The target is a bacterial thioredoxin family protein: MNKNKLRIELLLASPPTGKCQKLLNMVESIKDEVDRDVKLDVYFAGSSNTKTPSEGYKKAVRSKRIRIPASFVNGEKFSEKKIPKKEDFINKISQY

The starting antibody Fv, numbered sequentially along each chain: VH: QVQLVQSGAEVKKPGSSVKVSCKASGGTFSDYTISWVRQAPGQGLEWMGGISAYFDKANYAQKFQGRVTITADESSAYMELSSLRSEDTAVYYCATTWDSKDHPTIAYWGQGTLVTVSS VL: DIQMTQSPSTLSASVGDRVTITCRASQNIYNSLAWYQQKPGKAPNLLIYKASKLQTGVPSRFSGSGSGTEFTLTISSLQPDDLATYYCQQSFDGFTFGQGTKVEVK

Structure prediction before any mutation:
Amino acid sequence: MNKNKLRIELLLASPPTGKCQKLLNMVESIKDEVDRDVKLDVYFAGSSNTKTPSEGYKKAVRSKRIRIPASFVNGEKFSEKKIPKKEDFINKISQY
Amino acid sequence: QVQLVQSGAEVKKPGSSVKVSCKASGGTFSDYTISWVRQAPGQGLEWMGGISAYFDKANYAQKFQGRVTITADESSAYMELSSLRSEDTAVYYCATTWDSKDHPTIAYWGQGTLVTVSS
Amino acid sequence: DIQMTQSPSTLSASVGDRVTITCRASQNIYNSLAWYQQKPGKAPNLLIYKASKLQTGVPSRFSGSGSGTEFTLTISSLQPDDLATYYCQQSFDGFTFGQGTKVEVK
């Protein structure tokens, strides 16, 4: 029995900043390293998309106060503005 | 398909400022990020900066930091360039950034606005 | 800002030739690179995004390759309609364009 699927959502600037790209590259690296089925959804600020965002993502974006870049793990906001350490991100993932 | 309509050509003196506007036809900018790109006669493309209209948050190319101000409202985006010099003579484009497959691209371009800076 | 250096500045080739244009970034931009075609008097059109992905509606004779700091646009068999200036553009931190490559068809 394997762990269930994991959803990571990222909110990035458009055009991206170097911080946005560092966060994206970090999460892609984590996706390759963990033994989980990871769904990564990337949203660029002000862009339309056809995916259904998590309720936590919608709540955060609706406030218009969220700091970019931001990350969400299974619908729970994990980081905003500051890029988390990779080990902290992995620890967060392990809680699901 | 969104269409971008820019303000008309301008002739400016050195040391002055210019403000170019960009309006979305048949929509609002809340769904788009707007970039400004210029092109001097016979020269290449130069990204000046962009704004997420939804977050009202602008980013600028280092070359233009301190001289350019990019703003937006619900229906229009604006680019103001100050302390004009002859080398600022160029066509100024506004363009939308489109998210295609997790990668922002510059997709829809306005018709361009010629700004001529001469004595 | 990330500098993008493009070469050659101008090239002239015959219909059917294989054409290669290169673009160098001043730092690692991973695959955050697009290629644009601009015909005289027109706004640019997107050809390639993410270094190697072909935009919808672009002929398959166009291809992109590379990662990190070195990137290449290839036209496998040059056509008369390919008379244009080509620009690379990084999207890693803001947008920065290369200086452009003017392609002339003999």

All structures and binding effects described here come from prediction, and none from experiment.

## Variant 1

With heavy-chain T to Q at position 97 and P to W at 104, binding will presumably be weaker than in the starting design. In CDR-H3, T97 grazes target S14 and S47, while P104 rests against target P16 and F44. The variant cannot be placed reliably, perhaps because the larger side chains crowd this loop.

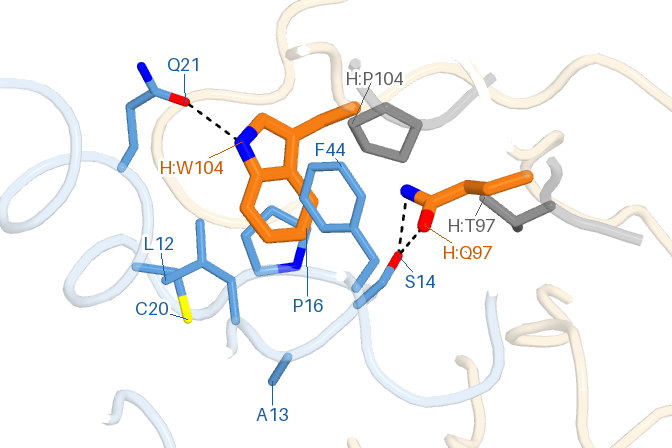
Heavy-chain T97Q and P104W near target S14, P16 and F44, with old side chains gray, new ones orange and target residues blue. In every panel, a dashed line is a polar contact in that particular model; the discussion ignores those that don't recur across predictions.

## Variant 2

The model suggests that heavy-chain T to V at position 33 and Y to F at 54 leave affinity about where it was. Each removes a hydroxyl, and hydrogen bonds to the backbone of target A45 and V61 disappear. Nonpolar contact may compensate: V33 leans on target G46 instead of S14, and F54 meets V61 as well as K64.

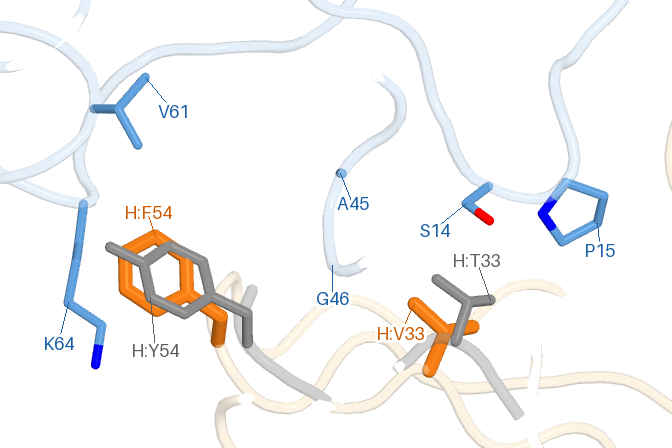
Heavy-chain T33V and Y54F with target S14, A45, G46, V61 and K64.

## Variant 3

Following heavy-chain T to S at position 97 and P to W at 104, the predicted complex is less stable. Again no dependable pose emerges. Shrinking residue 97 fares no better than enlarging it, which casts suspicion on the shared tryptophan without isolating it.

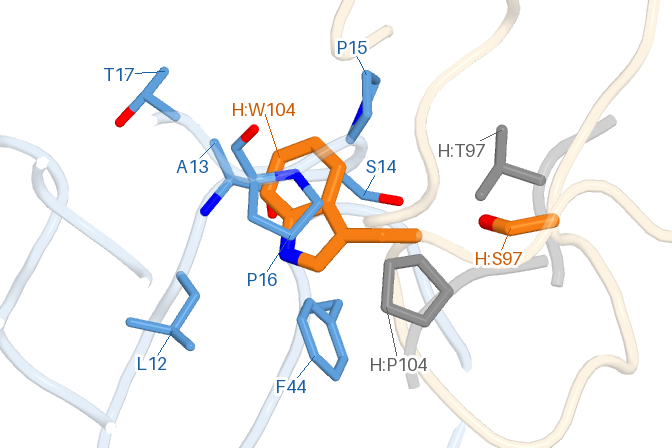
Heavy-chain T97S and P104W, overlaid on the earlier pose, near target S14, P16 and F44.

## Variant 4

With heavy-chain Y to H at position 54 and light-chain F to K at 95, the modelled grip loosens. Y54 normally reaches target V61 and K64, and F95 lies against target P15. The new pose is uncertain, but charged lysine seems a poor partner for a nonpolar proline ring.

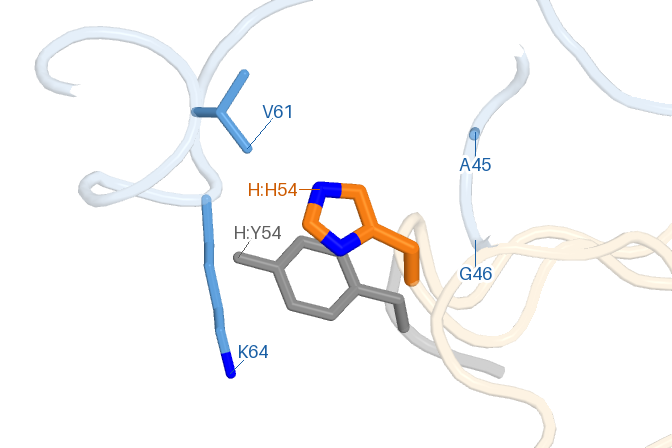
Heavy-chain Y54H, overlaid on the earlier pose, near target V61 and K64.

## Variant 5

The variant with heavy-chain D to L at position 102 and light-chain Y to R at 30 will presumably bind on par with the running best. Both original residues make only glancing contact. L102 now packs against target V42 and R30 forms a salt bridge with target E28, yet these additions bring no evident gain and are not kept.

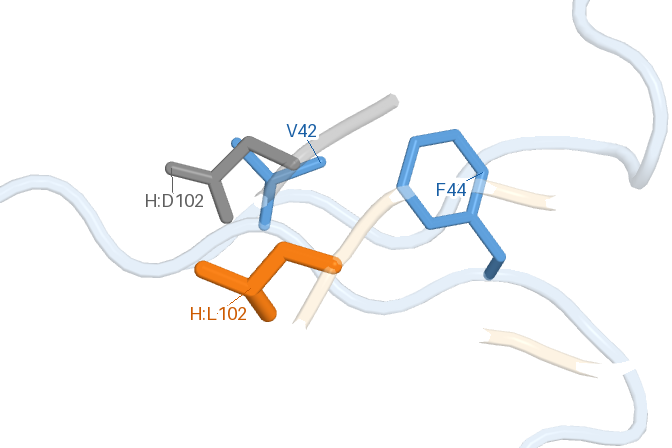
Heavy-chain D102L beside target V42 and F44.

## Variant 6

The model suggests that heavy-chain S to G at position 52 lowers affinity. The serine only brushes target A45 and G46, yet without it the pose becomes unreliable. Glycine may make CDR-H2 too flexible to position its aromatic residues.

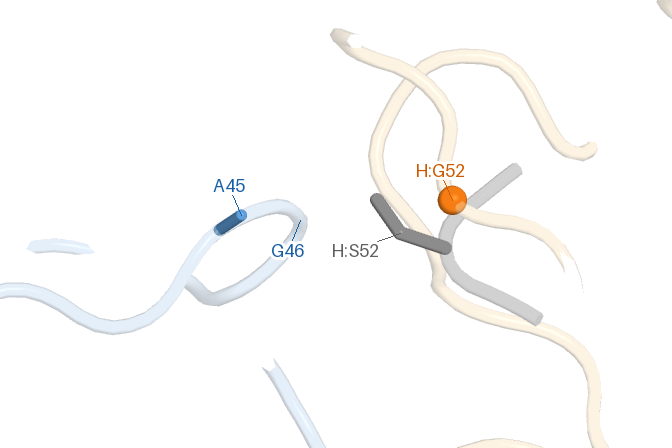
Heavy-chain S52G beside target A45 and G46.

## Variant 7

Following heavy-chain S to T at position 52 and light-chain G to L at 94, the computed complex is more stable. T52, with its extra methyl, packs against target A45. L94 keeps the backbone hydrogen bond to target P16 and adds contact with P15. Heavy-chain T33 and D99 also gain backbone hydrogen bonds to target G46 and S48, respectively. The pair seems to fit these target loops more closely, and both substitutions enter the running best.

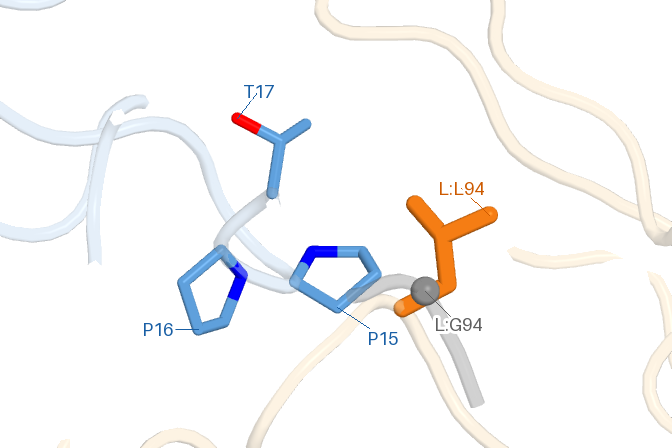
Light-chain G94L beside target P15, P16 and T17.

## Variant 8

With heavy-chain Y to F at position 54 and D to E at 102, the predicted grip slackens. F54 retains packing but cannot hydrogen bond to the backbone of target V61 and K64. The longer E102 loses the salt bridge that D102 now makes with target K51, and heavy-chain D99 loses its bonds to target S48 and K51. Since F54 was tolerated in variant 2, the disturbed CDR-H3 bonds may matter more.

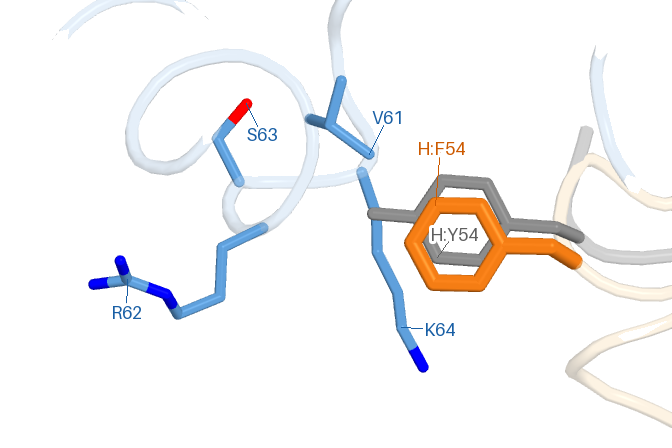
Heavy-chain Y54F near target V61, R62 and K64.

## Variant 9

With heavy-chain Y to R at position 54 and P to R at 104, binding will presumably be far weaker than in the running best. The model finds no convincing pose. Positive charge plausibly suits neither site: residue 54 faces target K64, and residue 104 faces nonpolar target P16 and F44.

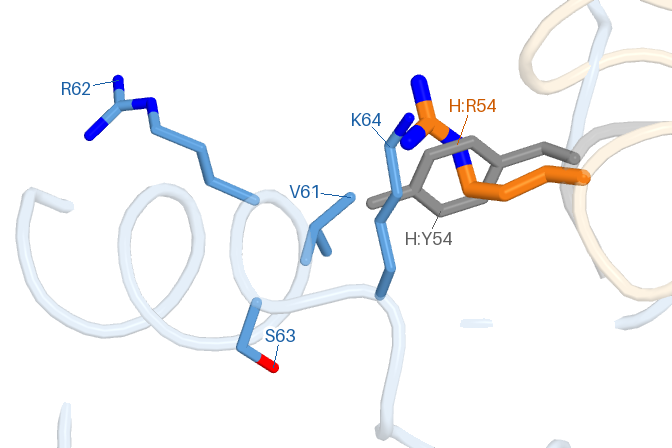
Heavy-chain Y54R, overlaid on the earlier pose, near target V61, R62 and K64.

## Variant 10

The model suggests that heavy-chain T to V at position 97 raises affinity. Where T97 packs against target S47, V97 hydrogen bonds to it through its backbone. Heavy-chain T33 gains packing on target S14, while W98 and D99 give up contacts with target S48 and N49. Valine keeps threonine's branched shape without the hydroxyl, which may let the loop settle better. V97 joins the running best.

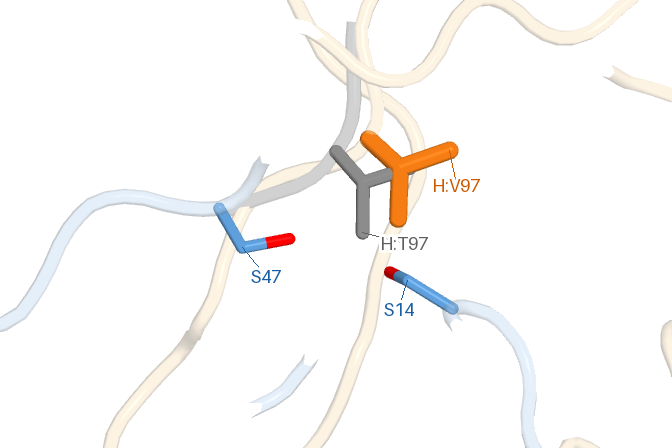
Heavy-chain T97V with target S14 and S47.

## Variant 11

Following heavy-chain Y to F at position 54 and P to V at 104, the modelled complex is less stable. V104 meets target P15 and F44 just as the proline does, and light-chain D93 gains contact with target T17. However, F54 forfeits the hydrogen bond to target V61, and valine lacks the ring that restrains the backbone. Either loss could contribute.

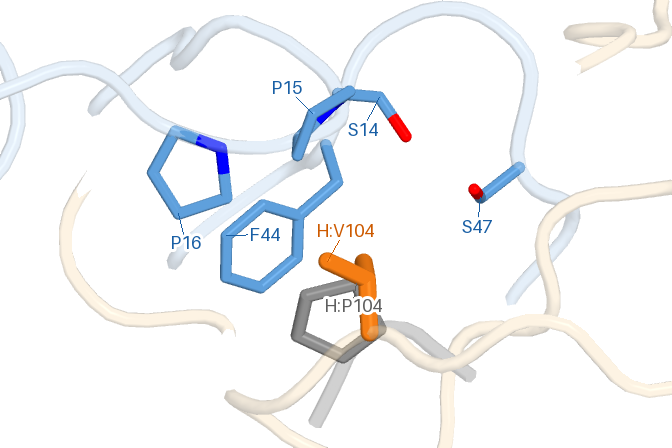
Heavy-chain P104V near target P15 and F44.

## Variant 12

With light-chain F to M at position 95, the predicted grip loosens sharply. M95 still touches target P15, but light-chain L94 no longer does. Heavy-chain T33 also loses packing on target G46, and V97 its hydrogen bond to target S47. The rigid aromatic ring apparently supports the surrounding interface in a way flexible methionine cannot.

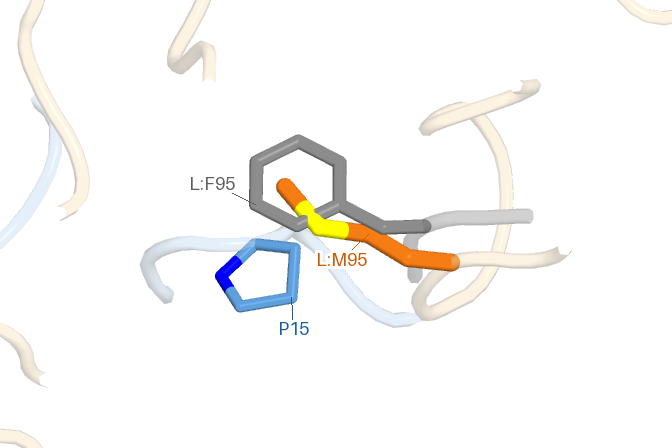
Light-chain F95M against target P15.

## Variant 13

The variant with heavy-chain P to A at position 104 will presumably bind far more weakly than the running best. The proline sits against target P15 and F44, whereas alanine yields no trustworthy pose. This lone substitution shows that residue 104 matters, probably through both packing and loop rigidity.

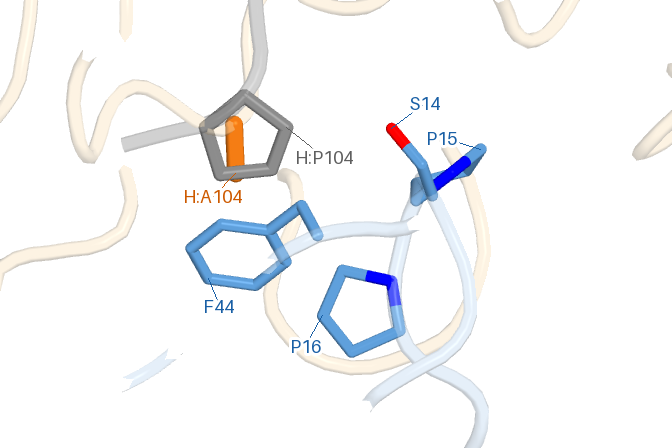
Heavy-chain P104A, overlaid on the earlier pose, near target P15 and F44.

## Variant 14

The model suggests that light-chain Y to Q at position 30 and F to Y at 92 leave affinity far higher than before. Y30 has no lasting target contact, but Q30 hydrogen bonds to target N25. Y92 also bonds to N25 and preserves the packing on target Q21, although the backbone hydrogen bond to Q21 goes, as does light-chain L94's contact with target P15. An amide and a hydroxyl suit this polar helix face, which may explain their joint benefit. Both are carried forward.

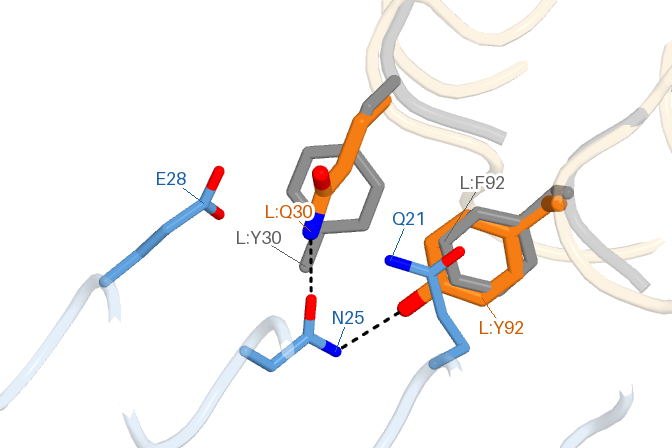
Light-chain Y30Q and F92Y near target Q21, N25 and E28.

## Variant 15

Following heavy-chain Y to A at position 54 and light-chain F to Q at 95, the computed complex is much less stable. Y54 packs against target V61 and K64 and hydrogen bonds to the backbone of V61 and R62, while F95 covers target P15. With both rings gone the pose is unresolved, consistent with a loss of aromatic support.

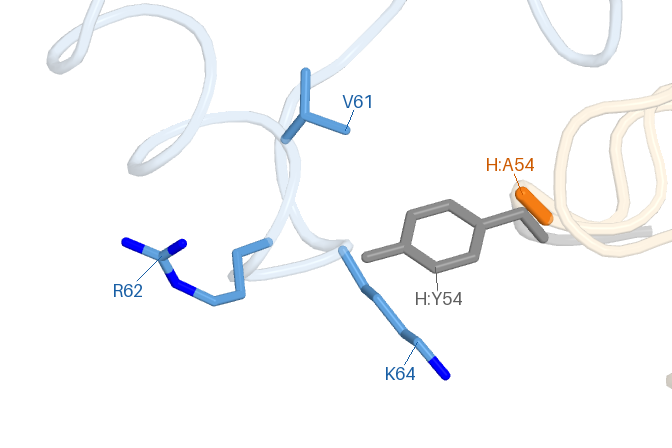
Heavy-chain Y54A, overlaid on the earlier pose, near target V61, R62 and K64.

## Variant 16

With heavy-chain F to I at position 55 and D to M at 99, the modelled grip weakens greatly. F55 spans target A45, I66 and I68, but the smaller I55 reaches only I68. M99 turns glancing contacts into packing on target F44, S47 and N49. That evidently cannot offset the losses, which include heavy-chain T33's contacts with target G46 and D102's salt bridge to target K51.

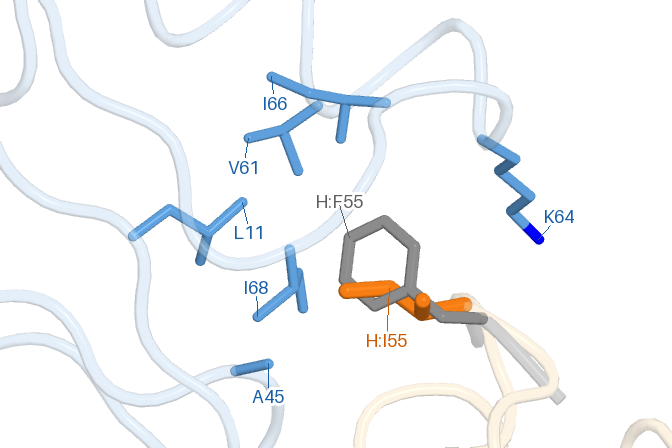
Heavy-chain F55I near target A45, I66 and I68.

## Variant 17

With heavy-chain Y to L at position 32 and P to V at 104, binding will presumably be far weaker than in the running best. Residue 32 skims target G46 either way, and V104 keeps the proline's partners. Heavy-chain D99 gains packing on target S47, while T33 and V97 lose theirs on target G46 and S14, respectively. These shifts explain little of so large a drop.

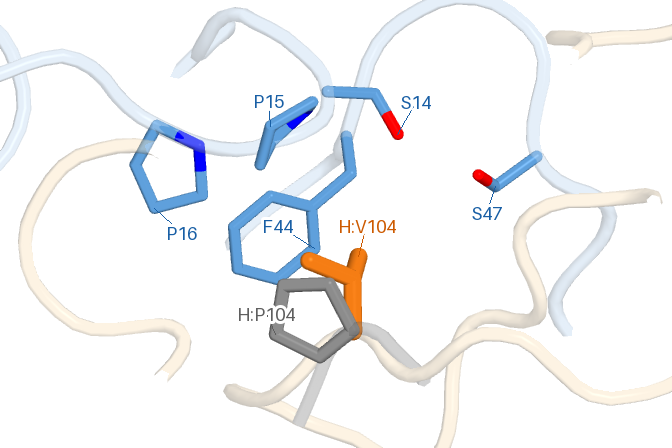
Heavy-chain P104V near target S14, P15 and F44.

## What the target wants

The best design overall is variant 14, which has a confidently modelled interface and far stronger predicted binding than the start. It carries heavy-chain T52 and V97 with light-chain Q30, Y92 and L94.

Its sequence is: VH: QVQLVQSGAEVKKPGSSVKVSCKASGGTFSDYTISWVRQAPGQGLEWMGGITAYFDKANYAQKFQGRVTITADESSAYMELSSLRSEDTAVYYCATVWDSKDHPTIAYWGQGTLVTVSS VL: DIQMTQSPSTLSASVGDRVTITCRASQNIQNSLAWYQQKPGKAPNLLIYKASKLQTGVPSRFSGSGSGTEFTLTISSLQPDDLATYYCQQSYDLFTFGQGTKVEVK

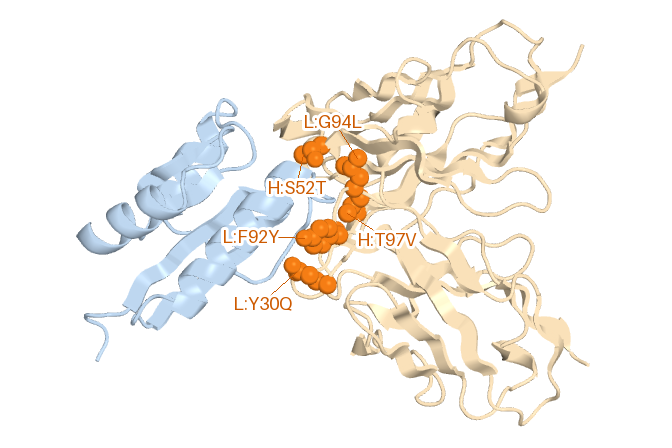
The final complex, with the target pale blue, the binder pale orange and side chains that differ from the start as orange spheres.

The predictions favor rings around target P15: heavy-chain W47 and P104, the latter also meeting target F44, and light-chain F95. In heavy-chain CDR-H2, they favor phenylalanine at 55 for the hydrophobic patch of target A45, I66 and I68, and tyrosine at 54 for target V61, R62 and K64, although its hydroxyl can be dispensable.

Small branched side chains suit heavy-chain positions 33, 52 and 97, facing target S14 and A45 to S47, and aspartate at 102 pairs with target K51. On the light chain, L94 fits beside target P16 and T17, while the hydrogen-bonding pair Q30 and Y92 suits target N25.

The predictions argue against replacing heavy-chain P104 or light-chain F95 and against glycine at heavy-chain 52. Less certainly, since these substitutions come only in pairs, they discourage giving up the six-membered aromatic rings at heavy-chain 54 and 55.